Student: The target is a bacterial acetyltransferase-related protein, possibly just one domain of it: MDRIILEIDANIALKQYIISDSEAIFKLIDNDRSHLSQHGDTTAQKYPTLESVRNSIVNPENTSRLRFGIWDRDVFVGTINITPNEDTLENPIAEVGYFLGEDYQGKGYIGKSLERLIQYAFSELNIQMVYATVARGNNRSANVFIRAGFRENNIPDDQRGFYLERN

The starting nanobody is: QVQLVESGGGLVQAGGSLRLSCVVSGSTLEGNILGWYRQAPGKQRELVAAILPGGRTKYVDSVKGRFTISKDNAKKTVYLQMNSLKPEDTADYFCNLIEVYRGGPQVWGQGTQVTVSS

The two are predicted to dock like this:
Amino acid sequence: MDRIILEIDANIALKQYIISDSEAIFKLIDNDRSHLSQHGDTTAQKYPTLESVRNSIVNPENTSRLRFGIWDRDVFVGTINITPNEDTLENPIAEVGYFLGEDYQGKGYIGKSLERLIQYAFSELNIQMVYATVARGNNRSANVFIRAGFRENNIPDDQRGFYLERN
Amino acid sequence: QVQLVESGGGLVQAGGSLRLSCVVSGSTLEGNILGWYRQAPGKQRELVAAILPGGRTKYVDSVKGRFTISKDNAKKTVYLQMNSLKPEDTADYFCNLIEVYRGGPQVWGQGTQVTVSS
């Protein structure tokens, strides 16, 4: 099956994970484990080995989740995901999430990627609303969603909730 | 633990009105999707009305203009005002909450029976 590729510009694209990406994915995670563990994120802990990355692609726990590498030409800089929740409202909602390698922070990758993924979700996946949760101390991620036009809701616990409805 | 408790059901004559209430504990209403569903004997559960986080409401066609969903965030209560009731509205009515930020799990109440006599 051909991978989903969402073009952003001449250099940047979102490419659905395929097994041949495993080394690039693992290398980014392995190089940045301390950075990726900030704010209680467990992604680095889930993927201790290259084989664990490969297994996650071959045998995904959630088959509805679409995982995209963020590629700047041939450089893997991070990941953006969308997880549809096909509930009984006839218009599904979806969770978005991302992580970005430490050396690629502050370069606009996530803002561009989020905009493109939302366009895909609303036009191709018939998603009516996207949402995200952010650890309360993670102001960088909160600002990404605010700049992308998400509205904030007060939620309990130590997290901040963000949502964006399709027009 | 999130719990939903419905009340306000009962027996009413056709053309009458009822107001259902659903009290939510263990979560908030803000940022979540709130809904009312119904299930008549021998039929599948169907959506009646929902409120999305931005305040937009949705209704199944058969109740538009007759039913109104609303909420009170401070009281953690969701309401369904049912006017111009018909015998075909007879069902168990269930409150529903979708916890958006926790991956969208659904939480259901135990239901309240509405019986509309002709």

Tutor: All structures and effects on binding here are computed, with nothing measured in the lab.

Student: With each chain numbered sequentially, the first step changes the binder's Glu30 to Asp in CDR1 and Gly55 to Asp in CDR2. Glu30 only grazes target Asn153, and Gly55 has no stable contact. What happens?

Tutor: The pair is favored by the calculation and becomes the parent sequence, on which further mutations are made. Neither aspartate holds a steady contact. Elsewhere, binder Arg56 gains a salt bridge to target Glu165, while binder Tyr101 and Gln106 settle against target Asn153 and Asp87, respectively. Binder Gly103 loses its backbone hydrogen bond to target Asn85. The benefit seems indirect, and neither mutation can be credited alone.

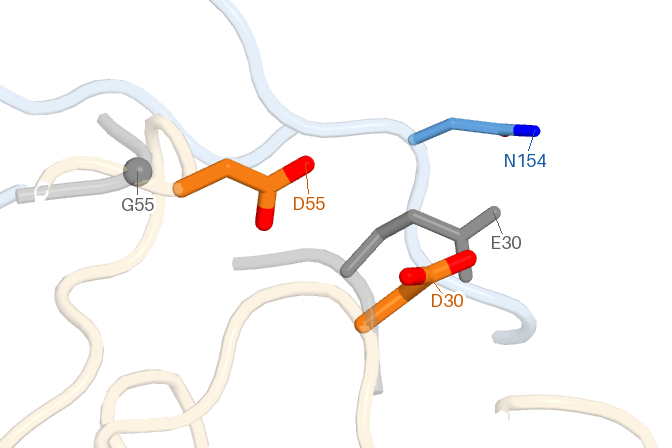
Glu30 to Asp and Gly55 to Asp are shown with target Asn154, with old side chains gray, new ones orange and target residues blue. Only one of the repeated predictions is pictured each time, with dashes for its possible hydrogen bonds; the description keeps to bonds found in a majority of the models.

Student: What about Pro53 to Ile with Lys58 to Arg, both in CDR2? The proline rests on target Met129, and the lysine brushes target Asn91 and Gln128.

Tutor: The prediction is essentially unchanged, so the parent sequence stays. Ile53 reaches target Tyr163 as well as Met129, and Arg58 lies against target Asn91 and hydrogen-bonds to it. These added contacts bring no evident net benefit.

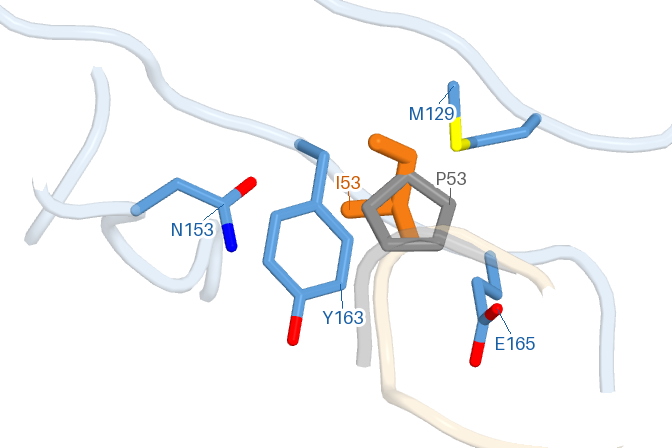
Pro53 to Ile is shown with target Met129, Asn153, Tyr163 and Glu165.

Student: In CDR3, Val100 lies against target Ile93, Met129 and Tyr131, with a backbone hydrogen bond to Tyr131. Binder Gly104 makes one to target Asn85. How does Val100 to Asp with Gly104 to Tyr fare?

Tutor: It is a large predicted loss, and the binder cannot be placed reliably. Burying a charge among hydrophobic groups may be costly, as may replacing a flexible glycine with a ring, but the two effects are not separated.

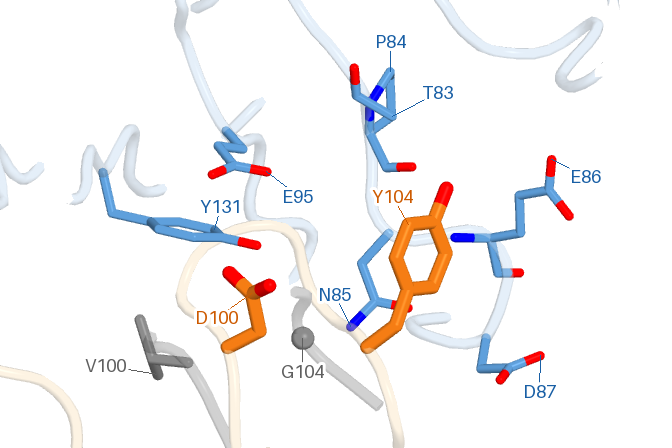
Val100 to Asp and Gly104 to Tyr are laid onto the earlier design's pose, with target Asn85, Asp87, Glu95 and Tyr131.

Student: And Pro53 to His with Tyr101 to Gln? Pro53 touches target Met129. Tyr101, in CDR3, nestles among target Tyr131, Thr133, Asn153, Ile155, Gly161 and Phe162, and hydrogen-bonds to Asn153.

Tutor: The calculation strongly disfavors this step and gives no dependable binding arrangement. Glutamine probably cannot reproduce the ring's broad packing, though the histidine may contribute too.

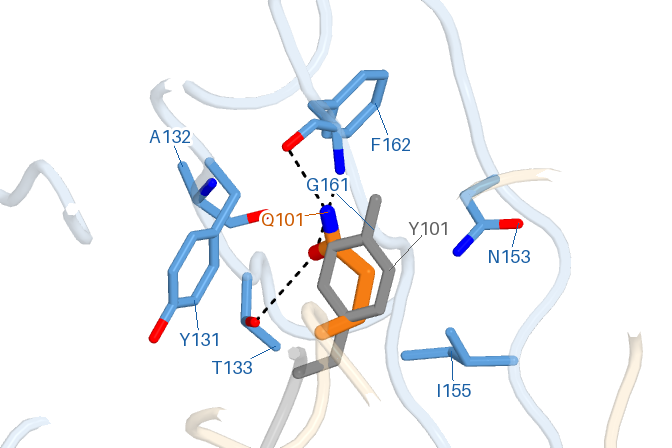
Tyr101 to Gln is shown with target Tyr131, Thr133, Asn153, Ile155 and Phe162.

Student: Gly54, in CDR2, makes only glancing contact with target Tyr163 and Glu165. What does Gly54 to Tyr do?

Tutor: It is predicted to impair binding severely, leaving the binder's placement uncertain. The ring may not fit here, or the loop may need a backbone shape that glycine adopts most easily.

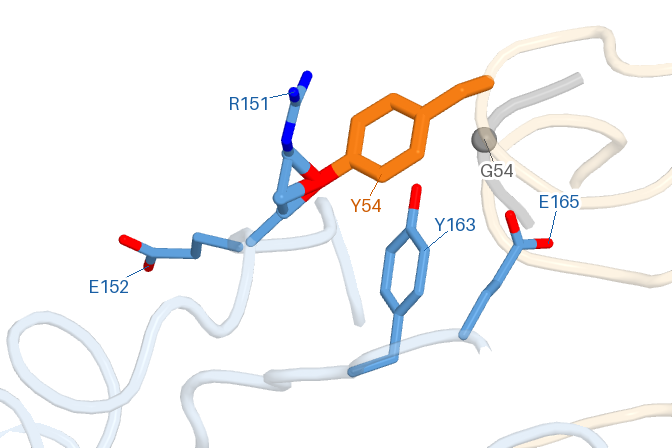
Gly54 to Tyr is shown with target Arg151, Glu152, Tyr163 and Glu165.

Student: Next is Ile98 to Val with Tyr101 to Ser. Ile98, in CDR3, skims target Asn85, Thr88 and Ile93, while Tyr101 has the contacts just described. What is the result?

Tutor: The variant is far inferior by the score, with no trustworthy structure for the complex. Serine would leave most of the tyrosine's space empty, a plausible cause, although the valine is not tested separately.

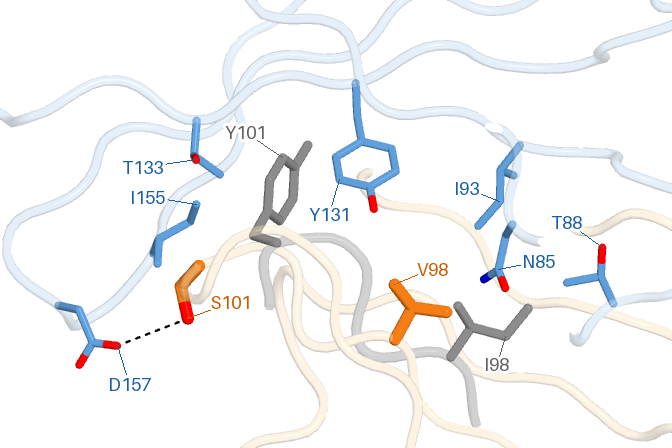
Tyr101 to Ser and Ile98 to Val are shown with target Thr88, Ile93, Tyr131 and Ile155.

Student: How about Pro53 to Leu alone, where the proline sits on target Met129?

Tutor: That is a predicted gain, and Leu53 enters the parent sequence. It keeps target Met129 and adds Tyr163, while binder Gln106 loses its packing against target Asp87. A longer hydrophobic side chain plausibly covers this patch better. Isoleucine reaches the same residues without a gain, however, so either leucine's shape matters or the accompanying Lys58 to Arg masks a benefit.

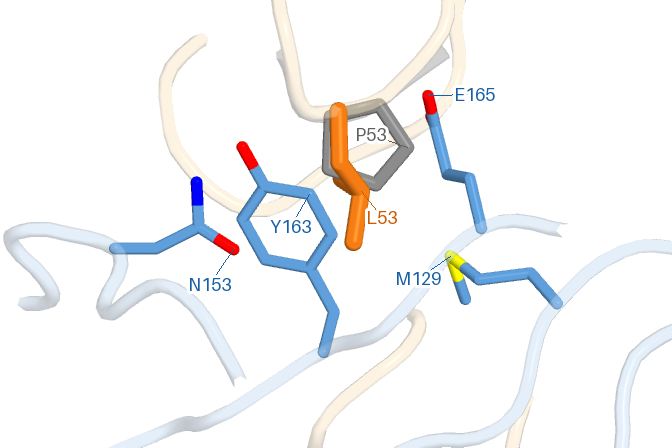
Pro53 to Leu is shown with target Met129, Asn153, Tyr163 and Glu165.

Student: Now Leu53 to Gln comes with Val100 to Leu. Leu53 covers target Met129 and Tyr163, and Val100 meets target Ile93 and Tyr131. How does that compare?

Tutor: It is heavily disfavored by the calculation. Gln53 keeps those partners and hydrogen-bonds to target Asn153, Leu100 trades target Ile93 for Met129, and binder Tyr101 picks up target Ala132. A polar amide may suit the hydrophobic patch poorly, or leucine may fit less neatly than valine.

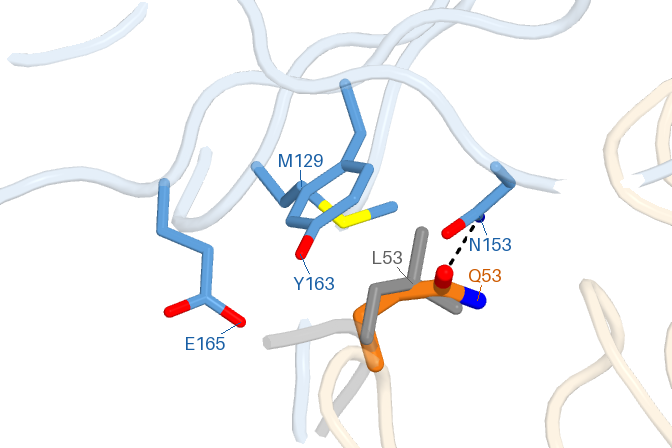
Leu53 to Gln is shown with target Met129, Asn153, Tyr163 and Glu165.

Student: What of Ala50 to Glu with Ile98 to Lys? Ala50, in CDR2, has no lasting contact, and Ile98 just reaches target Thr88 and Ile93.

Tutor: Together they are predicted to improve binding greatly, and both join the parent sequence. Glu50 hydrogen-bonds to target Asn91, and Lys98 lies along target Asp87 and Thr88. Elsewhere, binder Asp30 gains a hydrogen bond to target Asn153, binder Arg56 gains one to the backbone of target Arg166, and binder Leu53 reaches target Tyr131. Long polar side chains seem to suit this polar target loop, though each mutation's share is unknown.

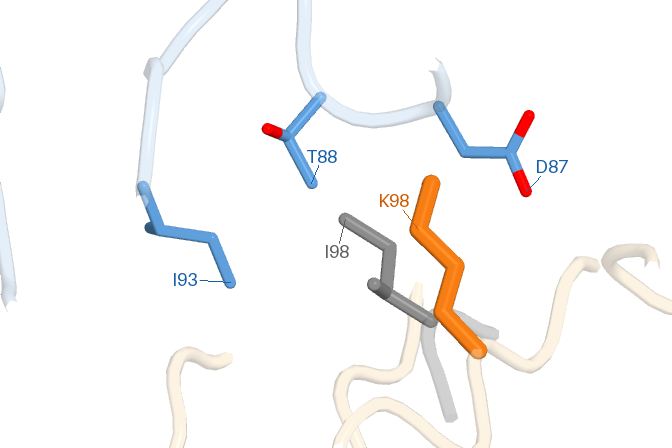
Ile98 to Lys is shown with target Asp87, Thr88 and Ile93.

Student: Then comes Leu52 to Phe with Gly54 to Asp, in CDR2. Leu52 leans on target Met129, and Gly54 grazes target Met129, Tyr163 and Glu165. What follows?

Tutor: A large predicted loss. Phe52 contacts target Met129 and Glu165. Asp54 forms a salt bridge with target Arg151 but sits near the negative Glu165. The binder shifts, gaining some contacts, but its Asp30, Leu47 and Leu53 lose their holds on target Asn153, Glu90 and Met129, respectively. Charge repulsion, extra bulk or the loss of glycine could be responsible.

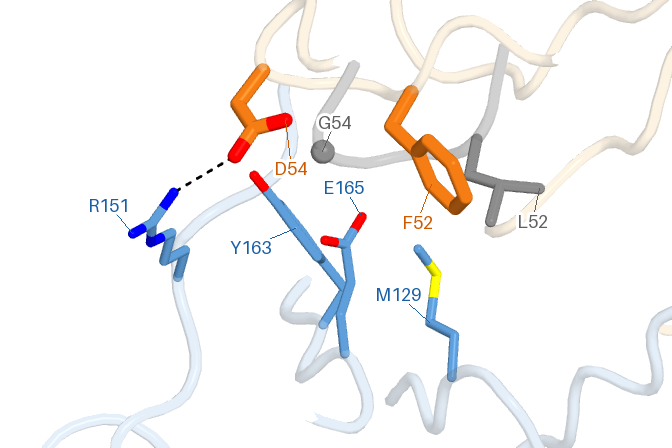
Gly54 to Asp and Leu52 to Phe are shown with target Met129, Arg151, Tyr163 and Glu165.

Student: And Gly54 to Trp alone, starting from those same light contacts?

Tutor: By the score, it is much inferior. Trp54 spreads over target Ile93, Met129, Tyr163 and Glu165, and hydrogen-bonds to Glu165. But binder Leu53 loses target Tyr131 and Tyr163, and binder Asp30 loses its bond to target Asn153. Taken with the tyrosine and aspartate variants, this suggests that glycine lets the neighboring residues seat properly.

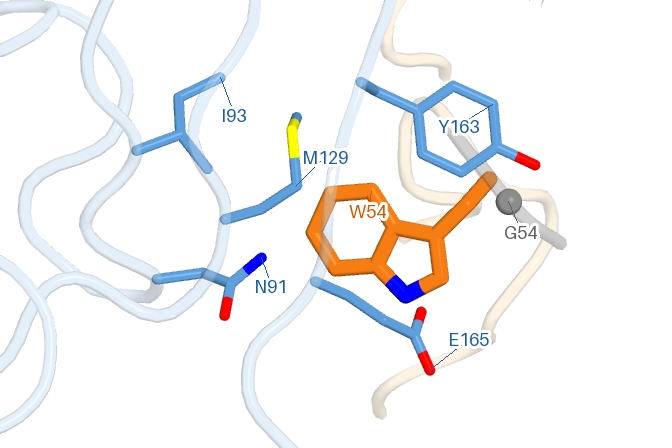
Gly54 to Trp is shown with target Ile93, Met129, Tyr163 and Glu165.

Student: Binder Tyr101 now touches target Tyr131, Ala132, Thr133, Asn153, Ile155, Gly161 and Phe162, still hydrogen-bonding to Asn153. What does Tyr101 to Arg give?

Tutor: It is predicted to impair binding sharply, and no reliable pose emerges. A flexible, charged side chain is probably a poor substitute for a flat ring in this partly hydrophobic site.

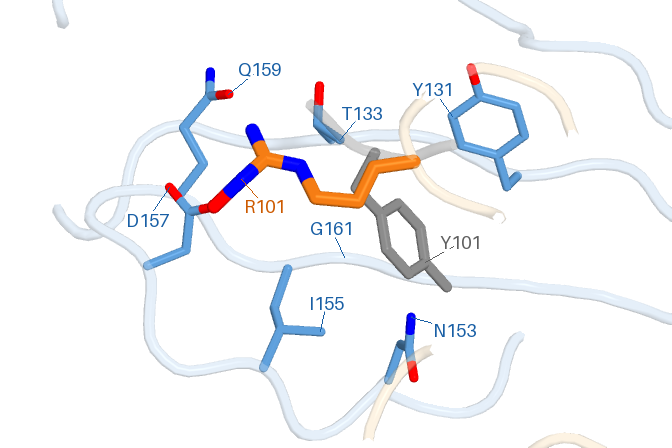
Tyr101 to Arg is shown with target Tyr131, Asn153, Ile155 and Asp157.

Student: In that same site, what about Tyr101 to Phe?

Tutor: The calculation disfavors it strongly. Phe101 keeps much of the packing and adds target Tyr163, but loses target Ala132, Thr133 and the hydrogen bond to Asn153. Binder Asp30 and Leu53 also lose their hydrogen bonds to that asparagine. Since only the hydroxyl is removed, it likely helps organize this polar network.

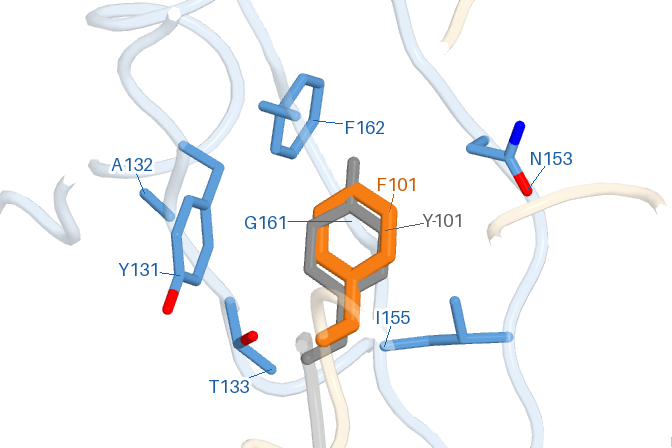
Tyr101 to Phe is shown with target Tyr131, Ala132, Thr133 and Asn153.

Student: Suppose Tyr101 to Val comes with Arg102 to Lys. The tyrosine sits as before, and the arginine rests against target Asp157 in a salt bridge.

Tutor: The predicted loss is large, and the complex is too uncertain to read contacts from. Lysine keeps the charge, whereas valine has neither ring nor hydroxyl, so valine is the likelier cause, though it is not isolated.

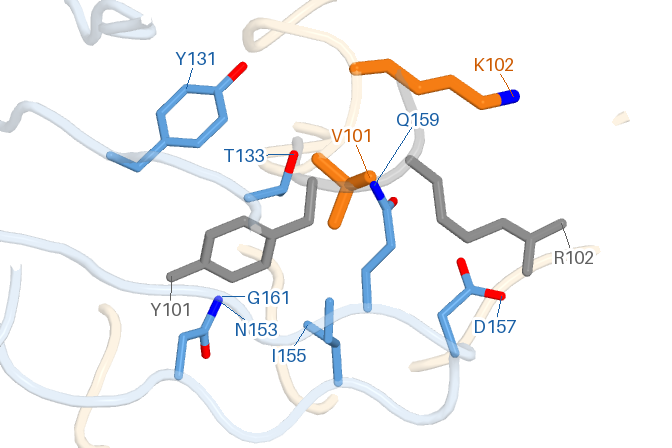
Tyr101 to Val and Arg102 to Lys are shown with target Tyr131, Asn153, Ile155 and Asp157.

Student: How does Glu50 to Leu with Tyr101 to Trp do? The old residues hydrogen-bond to target Asn91 and Asn153, respectively.

Tutor: This step is far inferior by the score. Leu50 touches target Asn91 without a hydrogen bond. Trp101 keeps broad packing and a bond to target Asn153, yet binder Asp30 and Leu53 lose theirs. New contacts with target Glu165 and Gln128 do not compensate. The larger ring may disturb its neighbors, or the missing glutamate may matter.

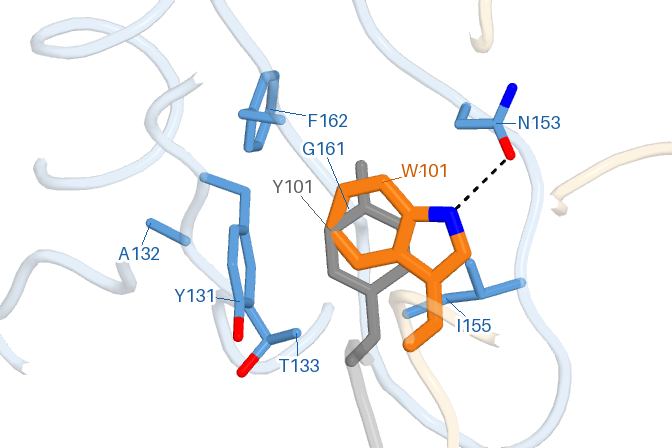
Tyr101 to Trp is shown with target Tyr131, Thr133, Asn153 and Phe162.

Student: And Leu53 to Ile with Tyr101 to Pro? Leu53 covers target Met129, Tyr131 and Tyr163, with a backbone hydrogen bond to Asn153, and Tyr101 occupies its usual site.

Tutor: The pair is strongly disfavored by the calculation, with no convincing placement of the binder. Proline removes the aromatic ring and constrains the backbone, which probably matters more than the isoleucine.

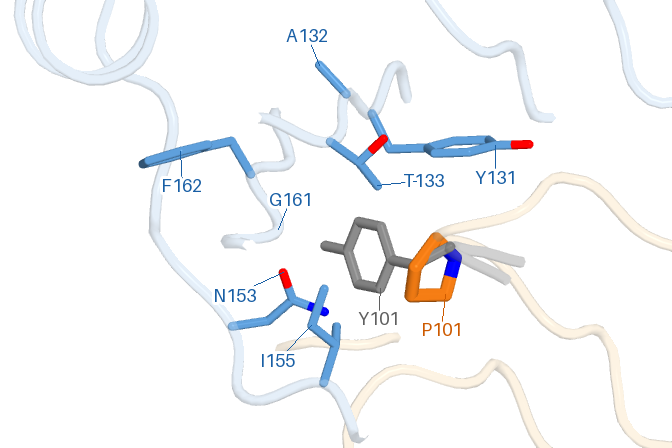
Tyr101 to Pro is shown with target Tyr131, Asn153, Ile155 and Phe162.

Student: Which design is best overall?

Tutor: The one carrying Glu30 to Asp, Ala50 to Glu, Pro53 to Leu, Gly55 to Asp and Ile98 to Lys. It is far superior to the start by the score, and its interface is predicted with confidence. Its sequence is: QVQLVESGGGLVQAGGSLRLSCVVSGSTLDGNILGWYRQAPGKQRELVAEILLGDRTKYVDSVKGRFTISKDNAKKTVYLQMNSLKPEDTADYFCNLKEVYRGGPQVWGQGTQVTVSS

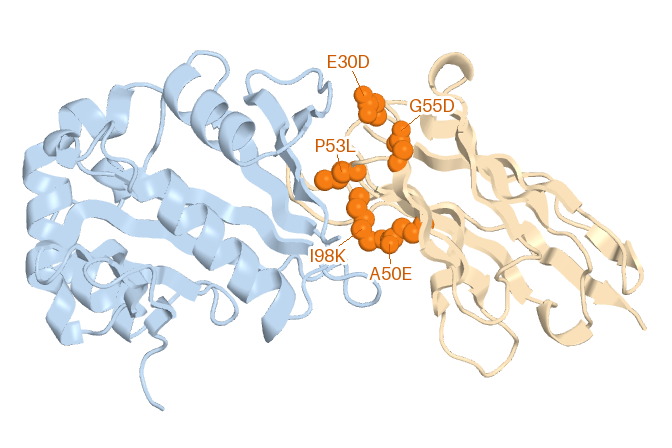
The whole final complex is shown with the target pale blue, the binder pale orange and side chains that differ from the start as orange spheres.

Student: So what does this target want from a binder?

Tutor: Most clearly, the predictions favor tyrosine at binder position 101, with its ring against the target's strands and a hydrogen bond to target Asn153. They favor leucine at 53, over target Met129, Tyr131 and Tyr163, and glycine at 54. Binder Leu52 and Val100 extend the hydrophobic contact, although neither is varied alone.

Around that center, they favor binder Glu50 and Lys98 together, facing the target loop from Asp87 to Asn91, and the pairing of binder Asp30 and Asp55. The best model also has salt bridges from binder Arg56 and Arg102 to target Glu165 and Asp157, respectively.

They argue against replacing binder Tyr101, even with phenylalanine, and against bulk at 54. More tentatively, they disfavor polar side chains at 53 and negative charge at 54 or 100. Extra contacts at one position are worth little in these predictions when neighboring residues lose theirs.